Mutating a nanobody against a Cof-subfamily hydrolase

The target is a Bacillaceae Cof hydrolase, from subfamily IIB of the haloacid dehalogenase (HAD) superfamily: MKCFSIDLDGTLLNSQHEISEENLKTLSDLQAQGHCLILNTGRAYADVKKIKAIQEMKLPIFCVNGSVLFSENGELLYEATIPIPVYKDLFSFLKEMGVGILVYTNDGGFPSTLPPLHHKSKEELDAIFTQFNYDAILEKEELKIYKLIALVHIDQLARIDEVKKSLFGKFDLTMASSFPNNIEITSGEAHKGKALIRYQQMMNQKFEEIIAFGDGGNDLGQFEVADIAVAMGNAPRHIQQAANIVTKSNDEDGFSYAVRHLLNS

The starting nanobody, numbered sequentially along its chain: QVQLQESGGGLVQAGGSLRLSCAASGSILTDSVMGWYRQAPGKEREFVAAIAYGGIASYADSVKGRFTISRDNAKNTVYLQMNSLKPEDTAVYYCAVQRLLRVDEDYWGQGTQVTVSS

Here is the predicted structure of the unmutated complex.
């Protein structure tokens, strides 16, 4: 039994944020052949389940870059959180650096109160970001923190390396960029590749072959554990260079193209 | 793609109340902020209120204590309860949805007129 581990945004989803008919047929054909399909995404589970085609399928879903794993039946199999003491120190550290912060919790995403990071005027973003009370998050009962995202303005991309260097070795974290202006930060136990290894252990199953599909920096982890890494044509060059195969873009049904024409055996 | 439709605007006397609604079509993701902005004739668009998916809200100083924002995530709808209205609140009110992870995924409604007579 082969395992197909498939990223969503920029990979299985096209630029309209839909799964094409061709990709749906390919997914169905792979399942009919007895292969395991796994969605391995940075999205929260609630956001994945908003995709109608996925609602109609039964498959394991790895969410939040491997922080939360769901079975094909929607059962929670595993979660890795950022402990509250670590969150407090990490948040303060990022705030002092003056980057934007988004916090993903079991109750959804919350914006930062820090200076603006988007293409909008400083005044527009200050009105939104500087008025949120992030301390109110800590008062929520049963709070679980899965991910922080550090954001820089698109005109300040060089700061991404500065932030990564400043965080290196300070906390037990996984850091990966899904876009040029962000760093997605999860527990050191959370990683798209570790998720695949953990799933095999939990199911007492070893796949004959793992084939991973992705387009972003958060996919490098699953590429490292896969037997075959497939990068999308829309992926940045350094992601493509880390893969065994480069397929067509997400808007050209690159997933289906790879399965039908590039992957033999 | 998200499309936004505002409703609930109109003419009201000073001291009165209005409730604006904004319904979104399409998927609103859990990292989104929904909010209200307004633009009076001859002035720049200004922030009024915003609310995160989990319910944490922010307000412009000029409306604090008078306006309340809320959202119904199941209906993809945001509301603005406007109390103790003043003539300076007269403006076109715009609904917005902003994805904080992506700088290019902001969505805006067409606007609804609010007129507060003295």

All structures and binding effects here are computed predictions, which only experiments could confirm.

Round 1. What does I56L do in the binder's CDR2, where isoleucine rests against target F110, F132 and I137? Result: The rank is essentially unchanged, so the starting design remains the parent sequence. Leucine reaches the same three residues, suggesting that this hydrophobic patch accepts either branching pattern.

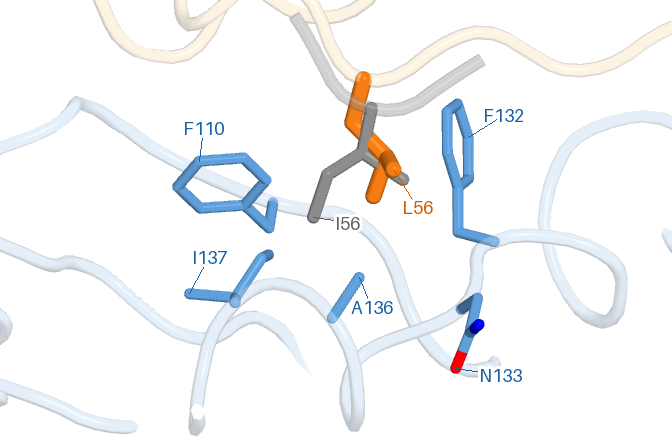
I56L beside target F110, F132 and I137, with the old side chain gray, the new one orange and target residues blue. Only one of the repeated predictions is pictured each time, with dashes for its possible hydrogen bonds; the description keeps to bonds found in a majority of the models.

Round 2. How do I28D and L29T in CDR1 combine with A52G and Y53L in CDR2? The backbone of I28 hydrogen-bonds to target K50, L29 lies against target D47, A52 meets target F110 and P111, and Y53 skims the surface. Result: Predicted affinity decreases sharply, and the set is dropped. No reliable pose emerges. Removing hydrophobic surface from two loops may be responsible, but no one mutation can be blamed.

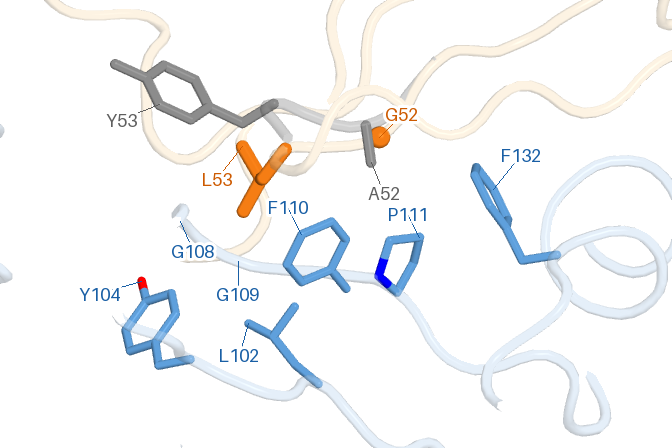
Y53L and A52G, overlaid on the earlier pose near target G108, G109, F110 and P111.

Round 3. Does D104E matter in CDR3, where the binder's aspartate has no lasting contact with the target? Result: The variant ranks level with the parent sequence and is not kept. Glutamate preserves the charge and finds no steady partner either.

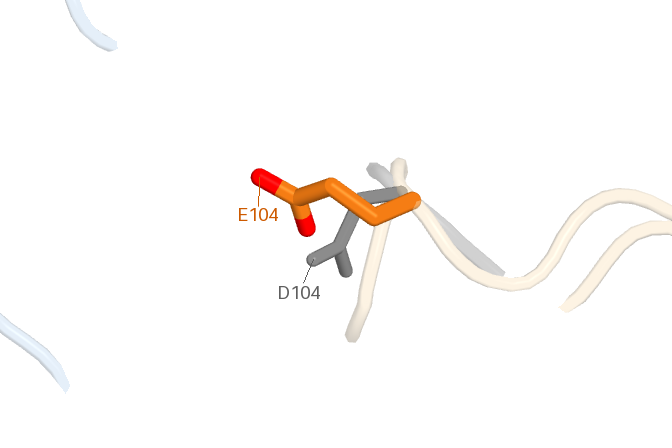
D104E, with no target residue near enough to draw.

Round 4. What happens when I56Y puts an aromatic ring against target F110, F132 and I137? Result: Predicted affinity hardly moves, and the parent sequence stays. Tyrosine hydrogen-bonds to target D107 and K140 and keeps F132 and I137, but loses F110. The polar gains may simply offset the lost packing.

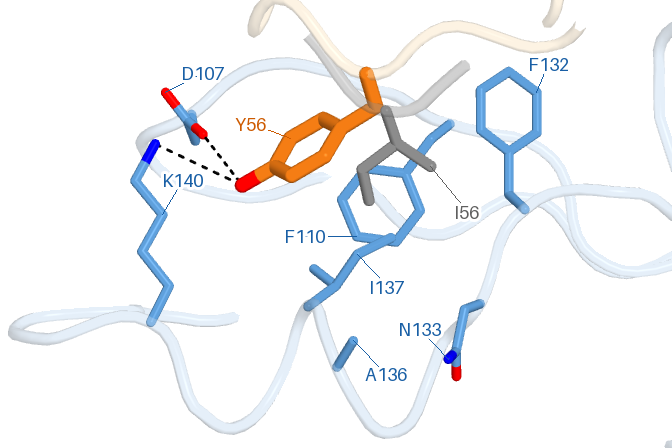
I56Y among target D107, F110, F132, I137 and K140.

Round 5. What comes of A52Y, I56A, S58F and V103S? In CDR2, A52 touches target F110 and P111, I56 covers the hydrophobic patch, and S58 meets target Q131 and F132. In CDR3, V103 lies against target H118 and H119. Result: The combination ranks lower and is discarded. Its placement is uncertain, so crowding by the two new rings is only one possible cause.

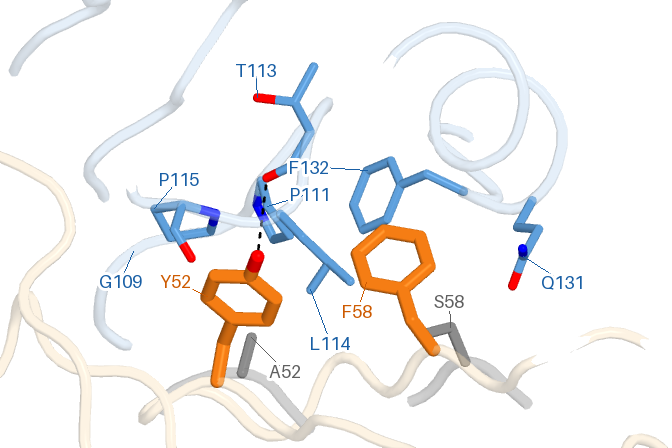
A52Y and S58F with target G109, P111, Q131 and F132.

Round 6. How does the binder respond to A52L with R102K, V103P and D106S in CDR3? A52 sits on target F110 and P111, R102 on target F179, and V103 on target H118 and H119, while D106 forms a salt bridge with target K120. Result: Predicted affinity decreases, leaving the parent sequence in place. The model settles on no dependable pose. Serine cannot form the salt bridge and proline restricts the loop, but their separate effects are unknown.

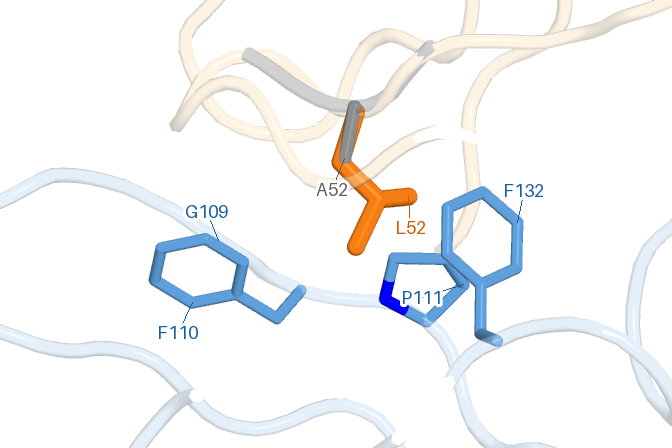
A52L, superimposed on the earlier pose beside target F110, P111 and F132.

Round 7. What if L29Y and R102P accompany I56L and D104E? L29 contacts target D47, R102 contacts target F179, I56 occupies the hydrophobic patch, and D104 has no partner. Result: This variant ranks higher and becomes the parent sequence. Y29 adds target R43, L56 adds target N133, and P102 adds target L151, while E104 just grazes target H119. Since I56L and D104E were each neutral alone, broader packing at 29 or 102 is a plausible source of the gain, though neither is isolated.

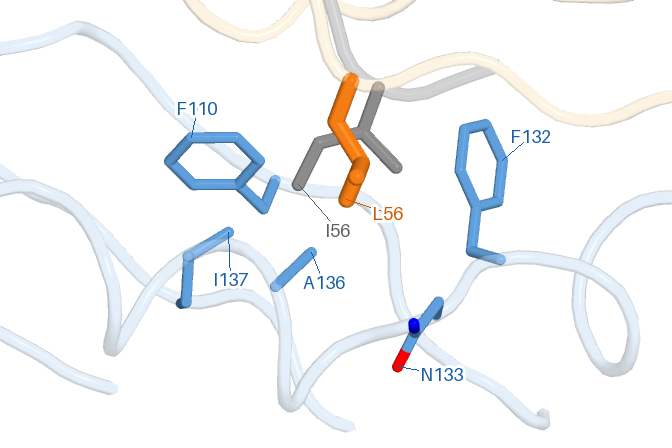
I56L next to target F110, F132, N133 and I137.

Round 8. What is the effect of S27T in CDR1, I51A in CDR2, and Q98R and L101T in CDR3? S27 brushes target K50, I51 has no stable contact, Q98 lightly meets target K120 and I128, and L101 sits loosely near target L102 and I149. Result: Predicted affinity increases, and all four are carried forward. T27 now presses against K50 and R98 against I128, despite arginine's like charge near K120. A51 and T101 make only faint contacts. Binder V33 and A52 also gain target F132, and V103 gains target F179, so the benefit may come from a shared resettling of the loops.

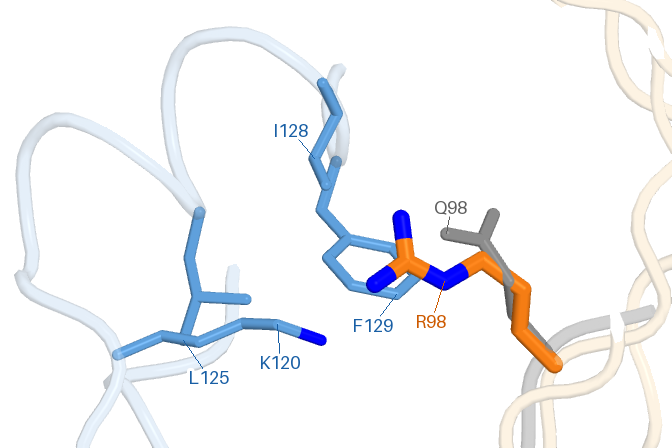
Q98R near target K120, L125, I128 and F129.

Round 9. Where do D31N, Y53L, S58W and P102R take the design? D31 in CDR1 hydrogen-bonds to target Y104 while lying near the like-charged target D47, and Y53 rests on target G108. S58 hydrogen-bonds to the backbone of target Q131, and P102 nestles among target L151, F179, N181 and N182. Result: The design ranks far lower and is set aside. With no trustworthy pose, the cause is unclear, although tryptophan could not reproduce serine's compact hydrogen bond.

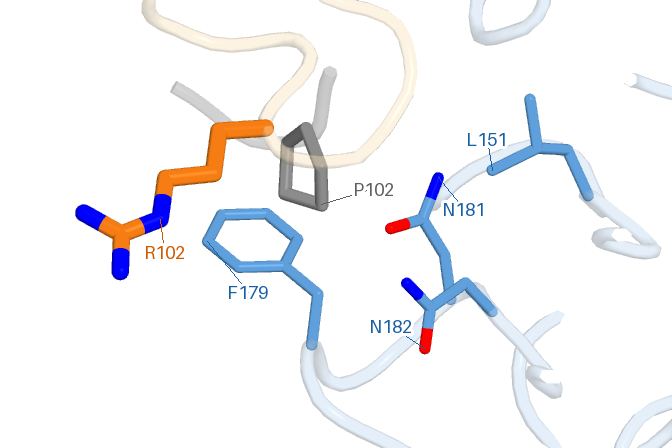
P102R with target L151, F179, N181 and N182.

Round 10. Does R99N, at a CDR3 residue with no persistent target contact, change anything? Result: Predicted affinity is about the same, and the parent sequence keeps its arginine. Asparagine also makes no lasting contact, suggesting that this charge contributes little.

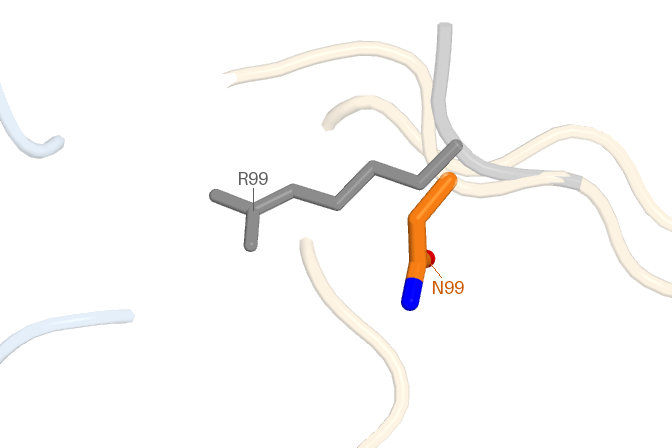
R99N, with no target residue within drawing range.

Round 11. How do Y29S, Y53W, S58N and R98Y fare? Y29 lies on target D47 and Y53 on target G108, S58 bonds to the target Q131 backbone, and R98 contacts target I128 near K120. Result: They rank lower and are not adopted. S29 and W53 make only glancing contacts, and N58 stays beside Q131 without the hydrogen bond. These losses may outweigh Y98 fitting against K120 and I128 without charge repulsion.

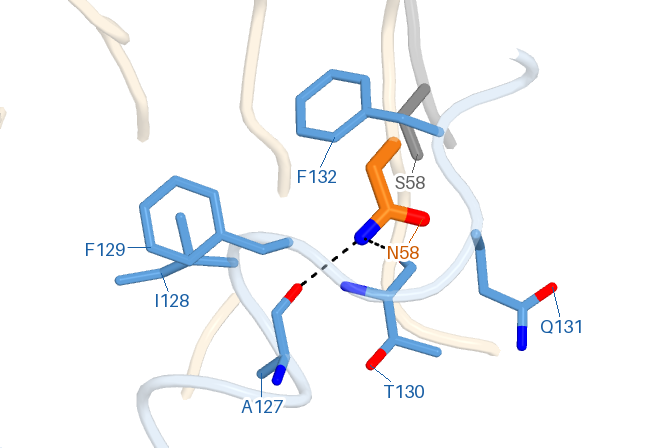
S58N beside target I128, Q131 and F132.

Round 12. What follows from Y29W, D31N, Y53R and D106S? The binder's existing residues contact target D47, Y104, G108 and K120, respectively. Result: A large decrease in predicted affinity rules out the set, and no convincing pose is found. D31N and D106S have each now appeared in two lower-ranking combinations, which hints that these aspartates matter without proving it.

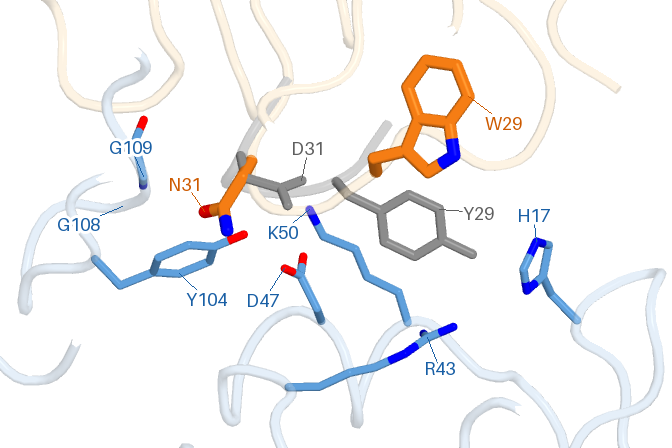
D31N and Y29W, laid over the earlier pose near target R43, D47, K50 and Y104.

Round 13. What do S58A, R98W, P102N and E104D do together? S58 bonds to the target Q131 backbone, R98 touches target I128, P102 sits by target L151 and F179, and E104 now leans on target H118. Result: Predicted affinity decreases, so the parent sequence stands. N102 and D104 make new hydrogen bonds to target N181 and H119, and W98 keeps I128. However, A58 loses its hydrogen bond, N102 loses L151, and binder V33 and A52 leave target F132. The new bonds apparently do not repay these losses.

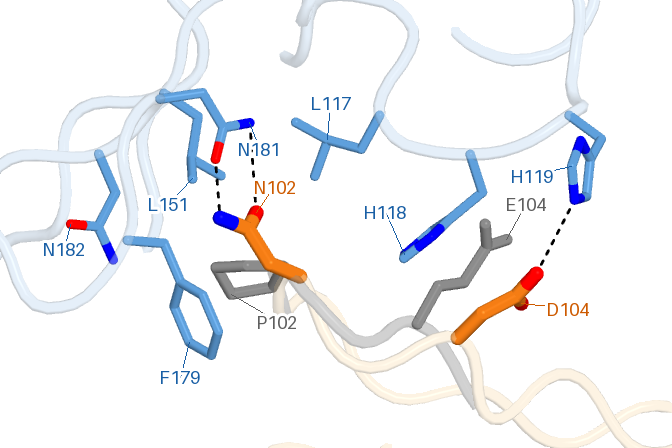
P102N and E104D with target H118, H119, L151, F179 and N181.

Round 14. What does Y53R do alone, replacing the CDR2 ring that rests on target G108? Result: The mutant ranks lower and is not retained. Arginine gives up that contact and brings a positive charge close to target K50, while binder A52 loses target F132. Poorer packing may be the main cost, with repulsion adding to it.

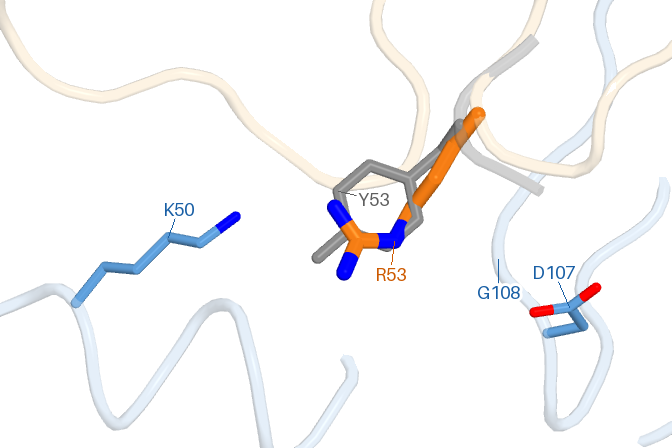
Y53R near target K50, D107 and G108.

Round 15. What about P102D, where the binder's proline lies against target L151, F179, N181 and N182? Result: Predicted affinity increases, making this the new parent sequence. Aspartate keeps L151 and F179 and hydrogen-bonds to N182, while binder T101 gains target L102. Adding a hydrogen bond while preserving the hydrophobic contacts seems to outweigh the like charge of nearby target E184.

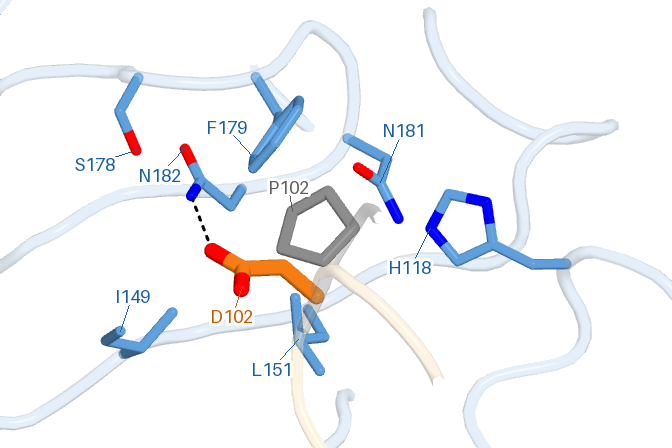
P102D among target L151, F179, N181 and N182.

Round 16. How do Y53W and A57T in CDR2 work with T101P and D102N in CDR3? Y53 now only skirts target G108, A57 grazes target F132, and T101 contacts target L102. D102 holds target L151, F179 and N182. Result: The variant ranks much lower and is rejected. W53 settles on G108, P101 adds L151 and T57 changes little, but N102 loses the hydrogen bond and sits only loosely. Binder V103 also leaves F179. A loosened CDR3 is a plausible explanation, though D102N is not tested alone.

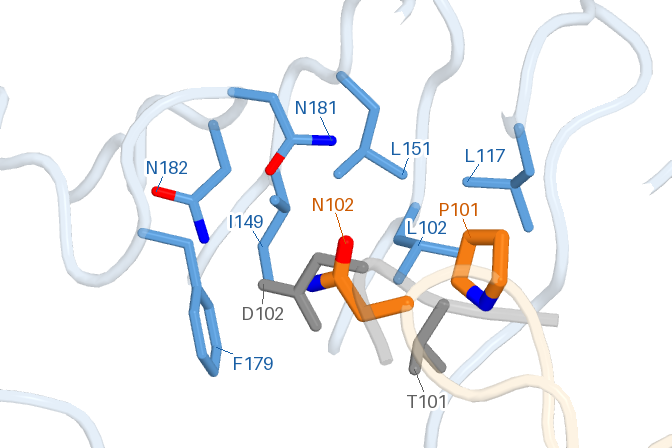
D102N and T101P near target L102, L151, F179 and N182.

Round 17. What happens with T27S, G54L, L56F and T101F? T27 contacts target K50, G54 in CDR2 lies just beside target D107 and K140, L56 covers target F110 and F132, and T101 meets target L102. Result: Predicted affinity decreases steeply, and the parent sequence is retained. No pose is credible enough to interpret. Added bulk at 54 or 101 could interfere, whereas position 56 tolerated a ring in round 4.

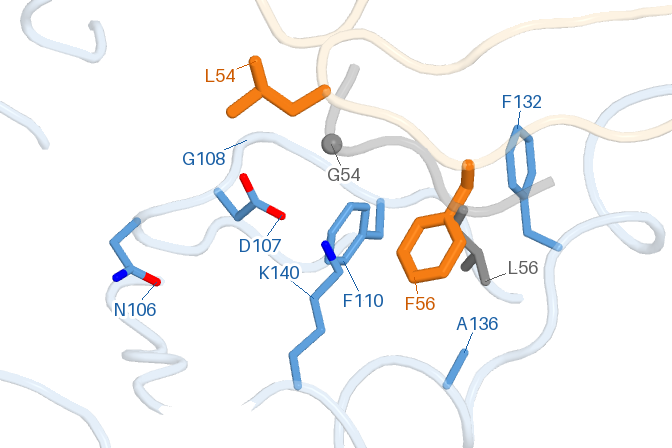
L56F and G54L with target D107, F110, F132 and K140.

The best design comes from round 15 and carries S27T, L29Y, I51A, I56L, Q98R, L101T, R102D and D104E. It ranks far higher than the start, with a moderately confident predicted interface: QVQLQESGGGLVQAGGSLRLSCAASGTIYTDSVMGWYRQAPGKEREFVAAAAYGGLASYADSVKGRFTISRDNAKNTVYLQMNSLKPEDTAVYYCAVRRLTDVEEDYWGQGTQVTVSS

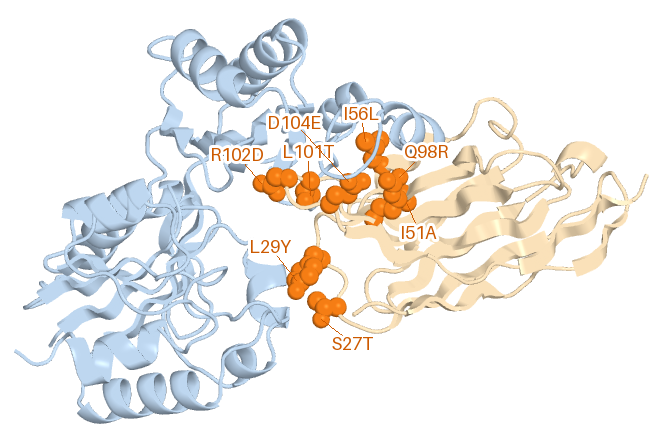
The final complex, with the target pale blue, the binder pale orange and side chains that differ from the start as orange spheres.

What does this target want from a binder? The predictions favor contacts from all three loops. In CDR1, binder T27, Y29 and the I28 backbone engage target D47 and K50, while T30 hydrogen-bonds to target D47 and G109, and D31 to target Y104. Around target F110 and F132, they favor a small residue at binder 52 and a sizeable hydrophobic one at 56, where isoleucine, leucine and tyrosine rank alike. Serine at 58 supplies a hydrogen bond to the target Q131 backbone.

In CDR3, the clearest single gain is aspartate at binder 102, which packs against target L151 and F179 and bonds to N182. Binder R98 and framework Y37 cover target I128, L100 meets target F129, and the acidic E104 and D106 pair with target K120.

The predictions argue against arginine at binder 53. More tentatively, because these mutations came only in groups, they disfavor other replacements for Y53, bulk at 52, 54 or 58, and loss of the aspartates at 31, 102 or 106. Extra hydrogen bonds appear most useful when the surrounding packing is preserved.